# A minibinder for the Fusobacterium head-tail adaptor protein

The target is the head-tail adaptor protein from Fusobacterium.

Target sequence: MSTLASRLQNRIEIWRRKKVSTDIGDSFEPVLFKKVWADIIPLSASTSEGQADTQNSKTKFKVIIRKNDILQSDYLIYKEFKLEIEYIIPSFDRKGYTEIYALLIKE

Starting binder sequence: QSPFDRMLARLMRRYKRFLQRRGGNGAGAEHSAEGQQILQDFKQDAAQLGRDFSDMTAEEFYLSYEDYVADMEEQQ

Co-folded model of the target and the binder:
């Protein structure tokens, strides 16, 4: 039997954009908000080939972390992968956890 | 049950026995000599299984103990 704790084996970074005012206007600088341990579950790496609008399917992930002050506007770094957050919900299976649904960003 | 799950369960039982010797008082236990040794043993044992937890904090690790206890109580 594996526990939820034993599944949080991946170190990820939560990055946040910080507003910086300059002489020519505002810009946003990415800053590391926090490092957390996570479970990372690929969701639809296959084959909705019947999807009509695009042949550019994005790899989706379910990312489970302990409850945190993560924001929709944050993004995640896992190893070399950058993940854009689609939405964040509290886990219905275990209180004190957050589920993040994210997309792999290609260059 | 994976080798990682077995290893983690052994360390969690070791911590449980340590707390029992303290009369069940968990306050500050994660910072004790035994609490720190269990964390270091976890990092070493995990590394032998190919997992790198070198930057895991005691706070992060011992939240897993609370989850472990809750899981065991729910299955009773």
């Amino acid at each position: 039997m594996s526990t939820l704790a034993s599944r949080l084996q991946n170190r990820i970074e939560i990055w946040r954009r910080k507003k910086v005012s300059t002489d020519i206007g505002d810009s946003f600088e990415p800053v590391l908000f926090k490092k957390v341990w996570a479970d990372i579950i690929p969701l639809s790496a296959s084959t909705s080939e019947g999807q009509a609008d695009t042949q550019n399917s994005k790899t989706k992930f379910k990312v489970i972390i302990r409850k945190n002050d993560i924001l929709q506007s944050d993004y995640l770094i896992y190893k070399e992968f950058k993940l854009e957050i689609e939405y964040i919900i509290p886990s219905f299976d275990r209180k004190g956890y957050t589920e993040i649904y994210a997309l792999l960003i290609k260059e | 049950q994976s080798p990682f799950d077995r290893m983690l369960a052994r360390l969690m039982r070791r911590y449980k026995r340590f707390l029992q010797r303290r009369g069940g008082n968990g306050a500050g236990a994660e910072h004790s000599a035994e609490g720190q040794q269990i964390l270091q043993d976890f990092k070493q044992d995990a590394a032998q299984l190919g997992r790198d937890f070198s930057d895991m904090t005691a706070e992060e690790f011992y939240l897993s103990y609370e989850d472990y206890v809750a899981d065991m109580e729910e299955q009773q």

Every structure and every effect on binding described here is a computed prediction rather than a measurement.

## 1. Glu60Asp and Asp71Met

Replacing Glu60 with Asp and Asp71 with Met in the binder's third helix is predicted to impair binding. In the starting design, Glu60 forms a salt bridge with target Arg11 and both touches and hydrogen-bonds to target Trp37, while Asp71 pairs with target Arg94. The mutant cannot be placed reliably on the target. Shortening one acid and removing the other may disrupt these pairings, though their effects cannot be separated. The starting design remains the incumbent, the best so far.

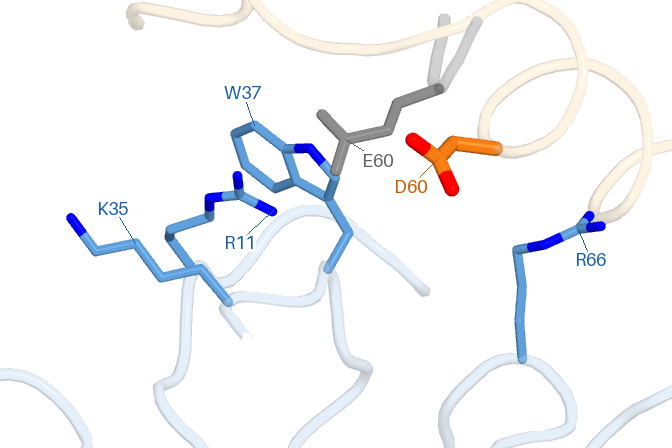
Glu60Asp near target Arg11, Lys35, Trp37 and Arg66, with the old side chain gray, the new one orange and target residues blue. The close-ups each come from a single predicted structure, whose polar contacts are dashed; some don't hold up in repeat predictions, and the text doesn't count them.

## 2. Asp55Glu and Gln75His

Once Asp55Glu and Gln75His are made, the predicted interaction is strengthened. In a binder loop, Asp55 pairs with target Arg11; the longer Glu keeps that salt bridge, lies against Arg11 and also reaches target Lys35. At the end of the third helix, His75 meets target Met1, where Gln had no persistent contact. Either gain could be responsible, and both replacements enter the new incumbent.

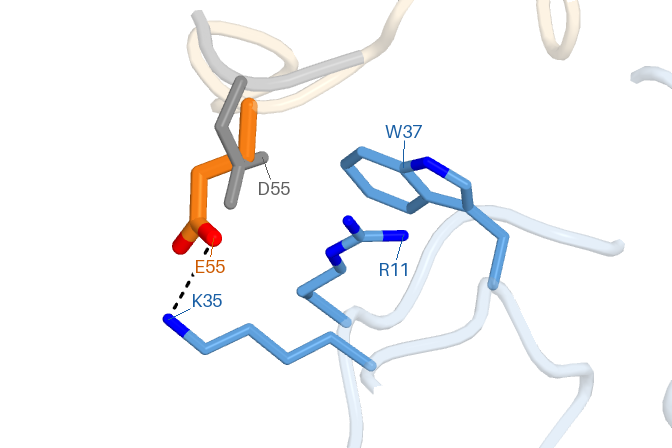
Asp55Glu with target Arg11, Lys35 and Trp37.

## 3. Leu63Tyr and Asp67Gln

Swapping in Leu63Tyr and Asp67Gln is expected to leave a far weaker binder. In the incumbent's third helix, Leu63 rests against target Arg66, and Asp67 forms a salt bridge with that arginine while touching and hydrogen-bonding to target Tyr97. The mutant has no dependable binding mode. Added bulk, lost charge or both may be the cause, and the pair is discarded.

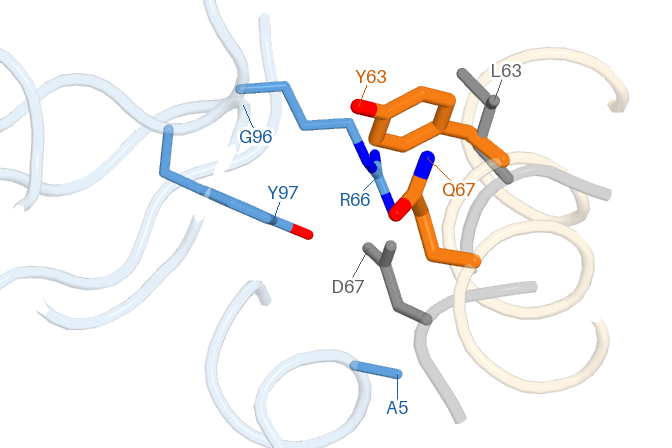
Leu63Tyr and Asp67Gln laid onto the earlier design's pose, with target Ala5, Arg66, Gly96 and Tyr97.

## 4. Leu63Phe

Computationally, the binder carrying Leu63Phe compares very unfavorably with the incumbent. Leucine's contact with target Arg66 gives way to an uncertain placement of the whole binder, even with Asp67 intact. The site seems to suit a branched aliphatic side chain better than a rigid ring, which could also explain mutant 3. Leu63 stays.

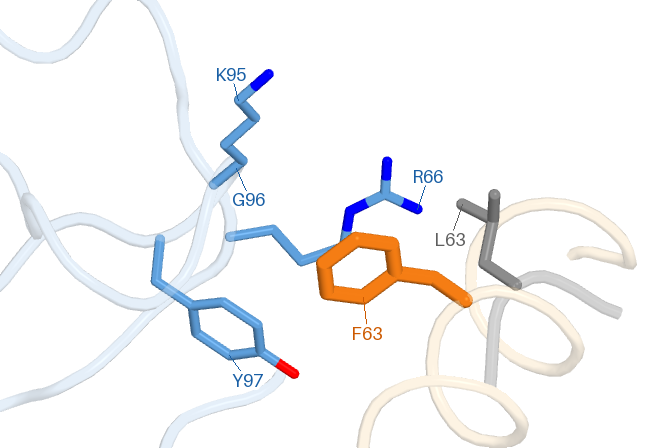
Leu63Phe with target Arg66, Lys95, Gly96 and Tyr97.

## 5. Leu8Phe

Leu8Phe, in the binder's first helix, is predicted to make it bind better. Leucine touches target Ser6, whereas phenylalanine covers both Ala5 and Ser6, and binder Asp5 gains contact and a hydrogen bond with target Ser2. The small side chains of this target helix plausibly leave room for a broad ring. Phe8 joins the incumbent.

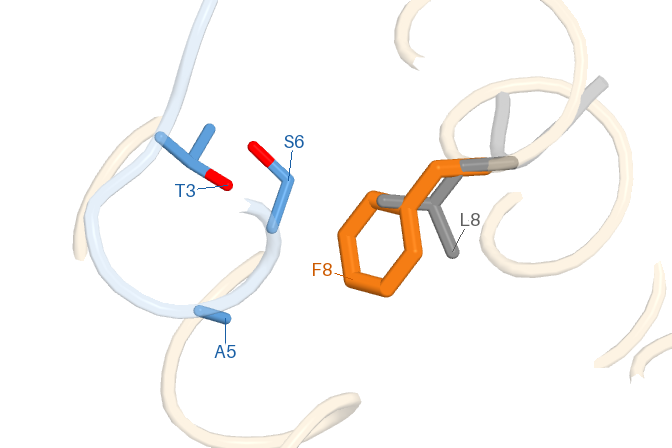
Leu8Phe with target Thr3, Ala5 and Ser6.

## 6. Ala70Arg

Ala70Arg probably improves binding, according to the prediction. Alanine at this third-helix position makes no lasting contact, but arginine reaches a target loop, lying along Lys95 and hydrogen-bonding to its backbone. A backbone carbonyl can accept a hydrogen bond from arginine even when its own residue is positively charged.

Nearby, binder Asp67 gives up its hydrogen bond to target Tyr97, while binder Asp71 now touches that tyrosine and hydrogen-bonds to it and to the backbone of target Ala5. The benefit may come partly from this rearrangement. Arg70 is carried forward.

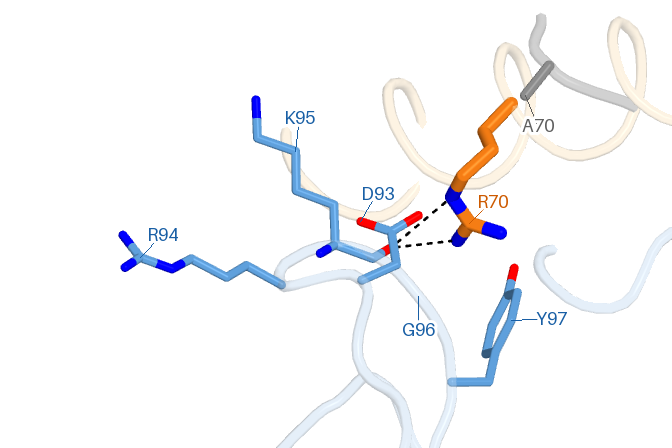
Ala70Arg with target Asp93, Arg94, Lys95, Gly96 and Tyr97.

## 7. Phe8Ser

The predicted effect of Phe8Ser is a large impairment. Where the ring covered target Ala5 and Ser6, serine only grazes Ser6. Binder Tyr68 loses contact with target Thr3, and the backbone hydrogen bonds from Arg70 to target Lys95 and from Asp71 to target Ala5 disappear, although Asp67 regains its bond to target Tyr97. Bulk at position 8 thus appears to help seat the third helix too. Phe8 is retained.

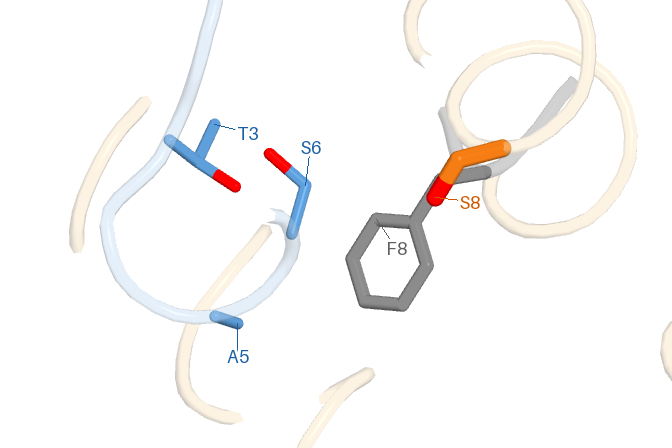
Phe8Ser with target Thr3, Ala5 and Ser6.

## 8. Glu66Lys

With Glu66Lys in place, the predicted interaction is about as strong as the incumbent's. Neither side chain at this third-helix position engages the target consistently, which probably explains why even a charge reversal is tolerated. The incumbent keeps Glu66.

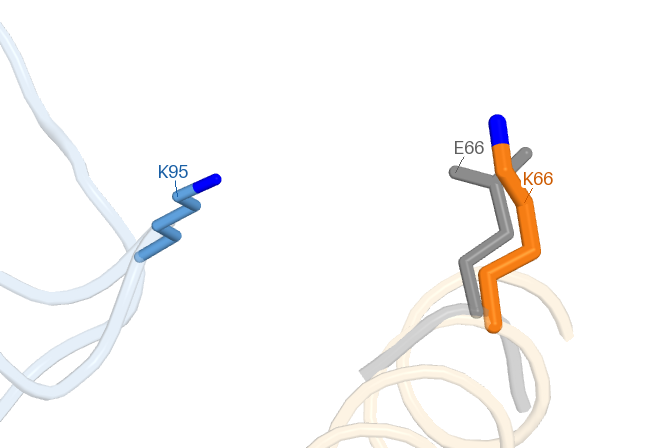
Glu66Lys with target Lys95.

## 9. Phe4Leu

Swapping in Phe4Leu is expected to give a weaker binder. From the first helix, Phe4 lies against target Ser6 and Gln9, which leucine only brushes. Binder Asp71 also loses its close contact with target Tyr97. As at position 8, a ring seems to cover the surface better than leucine does, and Phe4 stays.

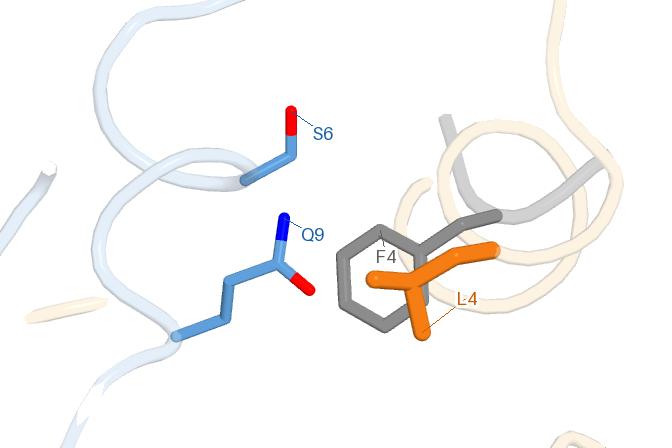
Phe4Leu with target Ser6 and Gln9.

## 10. His31Asn

Computationally, the His31Asn mutant binds comparably to the incumbent. The position lies in a binder loop away from the target, and neither residue makes a sustained contact with it. The replacement is not adopted.

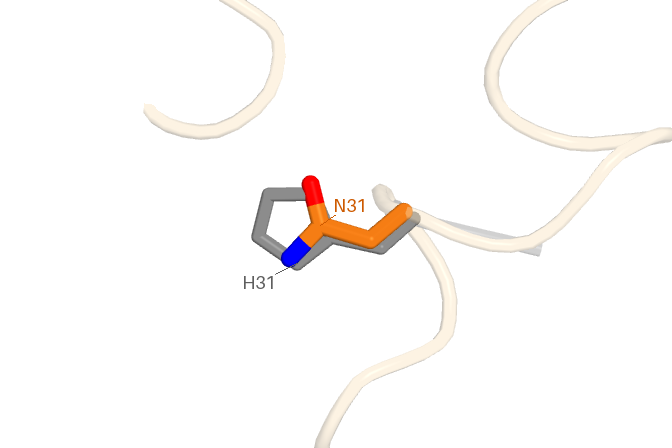
His31Asn, with no target residue close enough to be drawn.

## 11. Arg51Val

Arg51Val is predicted to leave binding much as it was. In its binder loop, Arg51 touches and hydrogen-bonds to target Gln9; valine keeps the contact without the bond. That bond evidently adds little, perhaps because water can satisfy the same polar groups. The incumbent keeps Arg51.

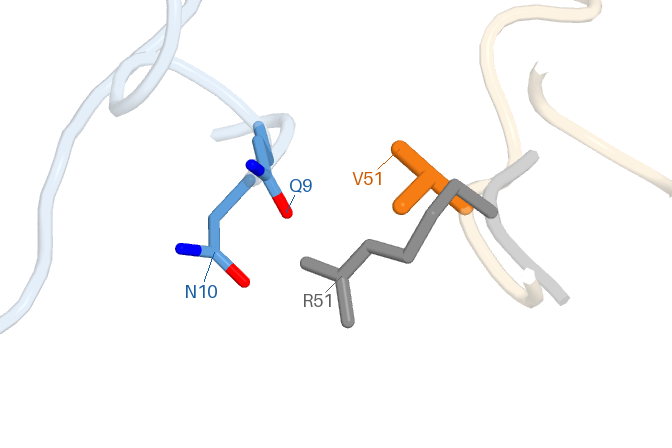
Arg51Val with target Gln9 and Asn10.

## 12. Phe8Tyr

In the prediction, Phe8Tyr makes little difference to binding. Tyrosine covers target Ala5 and Ser6 as phenylalanine does. Elsewhere, binder Met72 gains contact with target Thr3, and binder Ser64 loses a hydrogen bond to target Arg66. The ring appears to be what counts, with the hydroxyl merely tolerated. Phe8 remains.

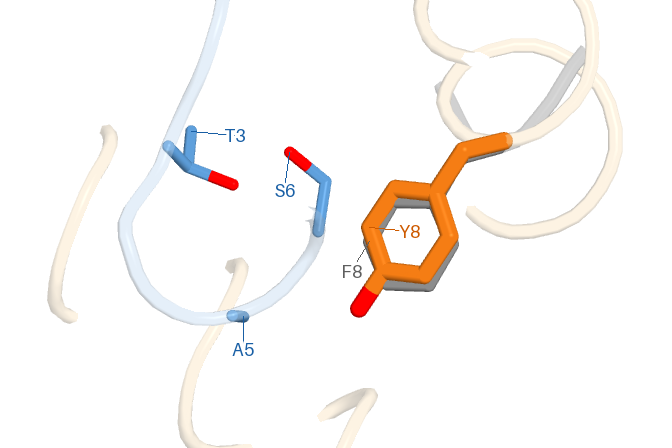
Phe8Tyr with target Thr3, Ala5 and Ser6.

## 13. Asp5Glu

The predicted effect of Asp5Glu is roughly neutral. From the first helix, Asp5 touches target Ser2 and hydrogen-bonds to Ser2 and Ser6. Glutamate keeps the interactions with Ser2 but loses the bond to Ser6, which therefore seems dispensable. The incumbent is unchanged.

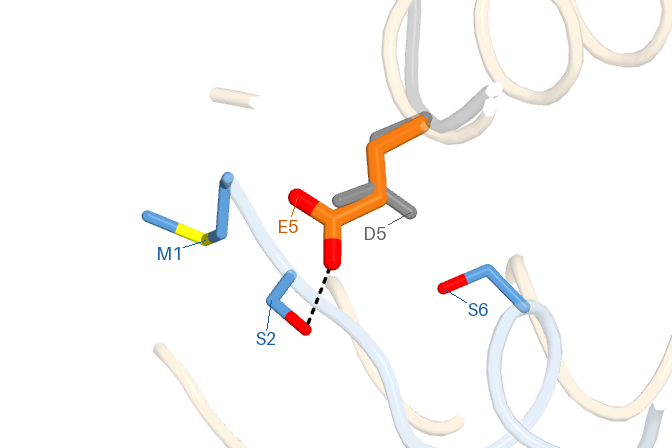
Asp5Glu with target Met1, Ser2 and Ser6.

## 14. Asp5Ala

Once Asp5Ala is made, predicted binding is essentially preserved. Alanine still touches target Ser2 but cannot form the side-chain hydrogen bonds to either serine. Together with mutant 13, this suggests that those bonds barely repay the cost of taking water away from the carboxylate. Asp5 stays.

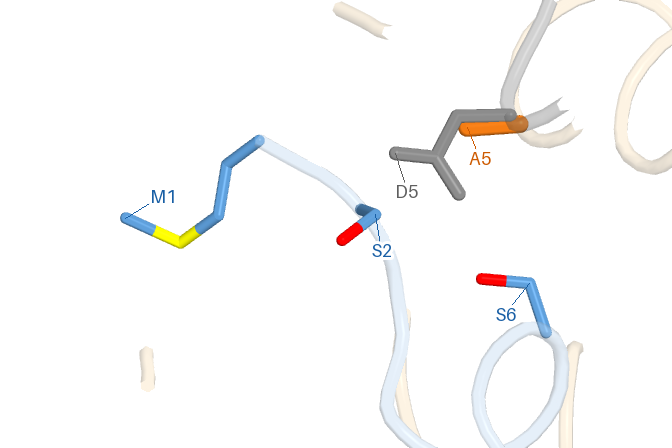
Asp5Ala with target Met1, Ser2 and Ser6.

## 15. Phe8Leu and Asp67Phe

Swapping in Phe8Leu and Asp67Phe is expected to weaken the binder greatly. In the incumbent, Phe8 covers target Ala5 and Ser6, while Asp67 sits against target Ala5 and Tyr97 and pairs with target Arg66. The mutant finds no reliable position on the target. Earlier designs docked with Leu8, so suspicion falls on trading the acid for a bulky ring, but no mutant tests that alone. Neither replacement is kept.

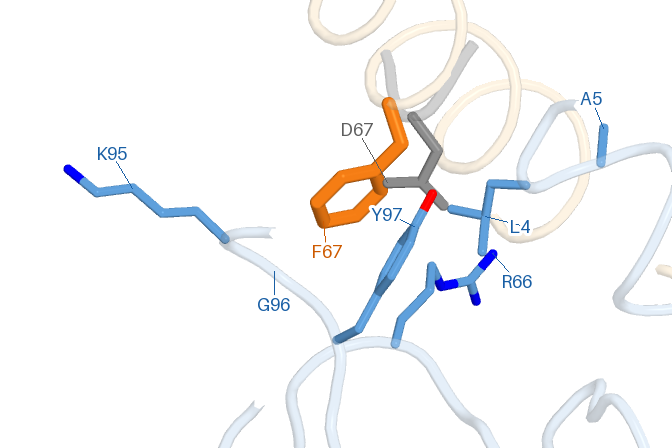
Asp67Phe with target Leu4, Ala5, Arg66, Lys95, Gly96 and Tyr97.

## 16. Phe8Tyr and His75Arg

Computationally, the binder carrying Phe8Tyr and His75Arg is on a par with the incumbent. Tyr8 again preserves the ring's contacts with target Ala5 and Ser6. Arg75 touches target Met1, as histidine does, and adds a hydrogen bond to its backbone. Meanwhile, binder Asp5 and Ser64 lose their hydrogen bonds to target Ser2 and Arg66, respectively. These changes may offset one another or simply matter little, and the incumbent stands.

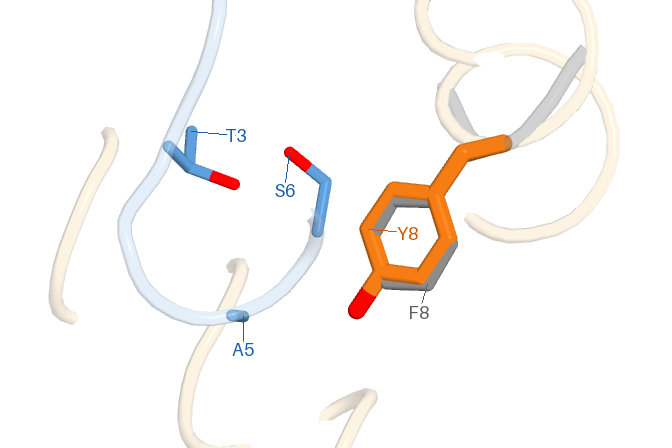
Phe8Tyr with target Thr3, Ala5 and Ser6.

## 17. Phe53Tyr

Phe53Tyr is predicted to make the binder neither appreciably better nor worse. Both rings at this loop position lie against target Gln9 and Trp37. The new hydroxyl allows a hydrogen bond to the backbone of target Leu8, while binder Asp5 loses its bond to target Ser2. An added hydrogen bond again brings no clear advantage, and Phe53 is retained.

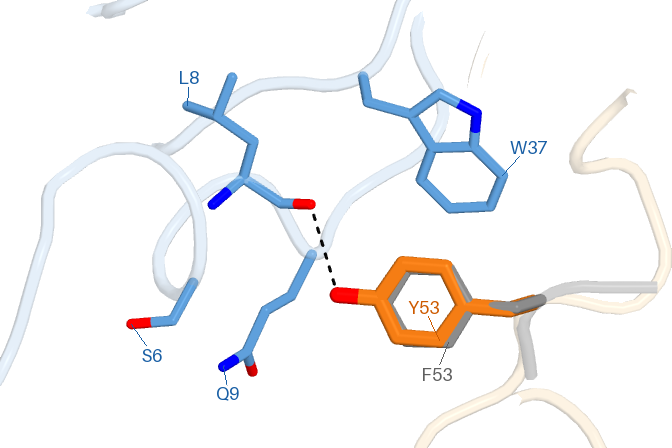
Phe53Tyr with target Ser6, Leu8, Gln9 and Trp37.

## The resulting design

The best design overall is mutant 6, which carries Leu8Phe, Asp55Glu, Ala70Arg and Gln75His. Its interface is modelled with confidence, and its predicted binding is far better than that of the starting design.

Final binder sequence: QSPFDRMFARLMRRYKRFLQRRGGNGAGAEHSAEGQQILQDFKQDAAQLGRDFSEMTAEEFYLSYEDYVRDMEEHQ

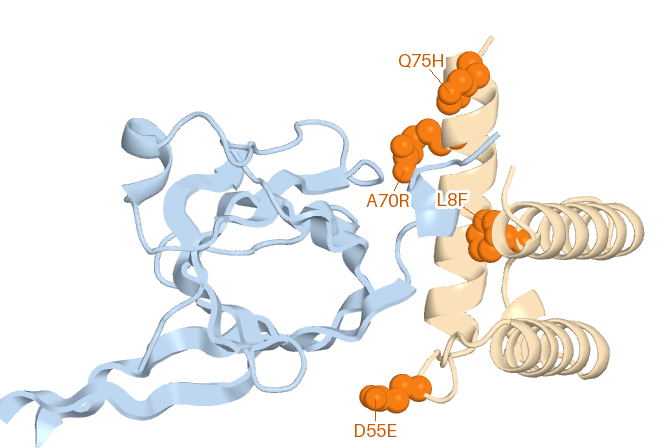
The whole final complex, with the target pale blue, the binder pale orange and the side chains that differ from the start as orange spheres.

## What the target wants from a binder

The predictions favor aromatic rings at binder positions 4 and 8, covering target Ala5, Ser6 and Gln9. Phe suits both positions, and Tyr serves about equally at 8. Phe or Tyr also fits position 53, against target Gln9 and Trp37, a tryptophan that binder Met56 touches as well. Leu is favored at 63 beside target Arg66, and Arg at 70, where it reaches the backbone of target Lys95.

The favored design also presents acids to the target's basic and polar groups: Glu55 to Arg11 and Lys35, Glu60 to Arg11 and Trp37, Asp67 to Arg66, and Asp71 to Tyr97 and the backbone of Leu4 and Ala5. His or Arg at 75 meets target Met1. These assignments are less certain, since each position changes only alongside another.

The predictions argue against smaller side chains at 4 and 8, against rings at 63 and, more tentatively, against shortening Glu60 or removing the charge at 67 or 71. Binder positions 5, 31, 51 and 66 tolerate the replacements tried, and the hydrogen bonds made from 5 and 51 appear to matter much less than aromatic coverage.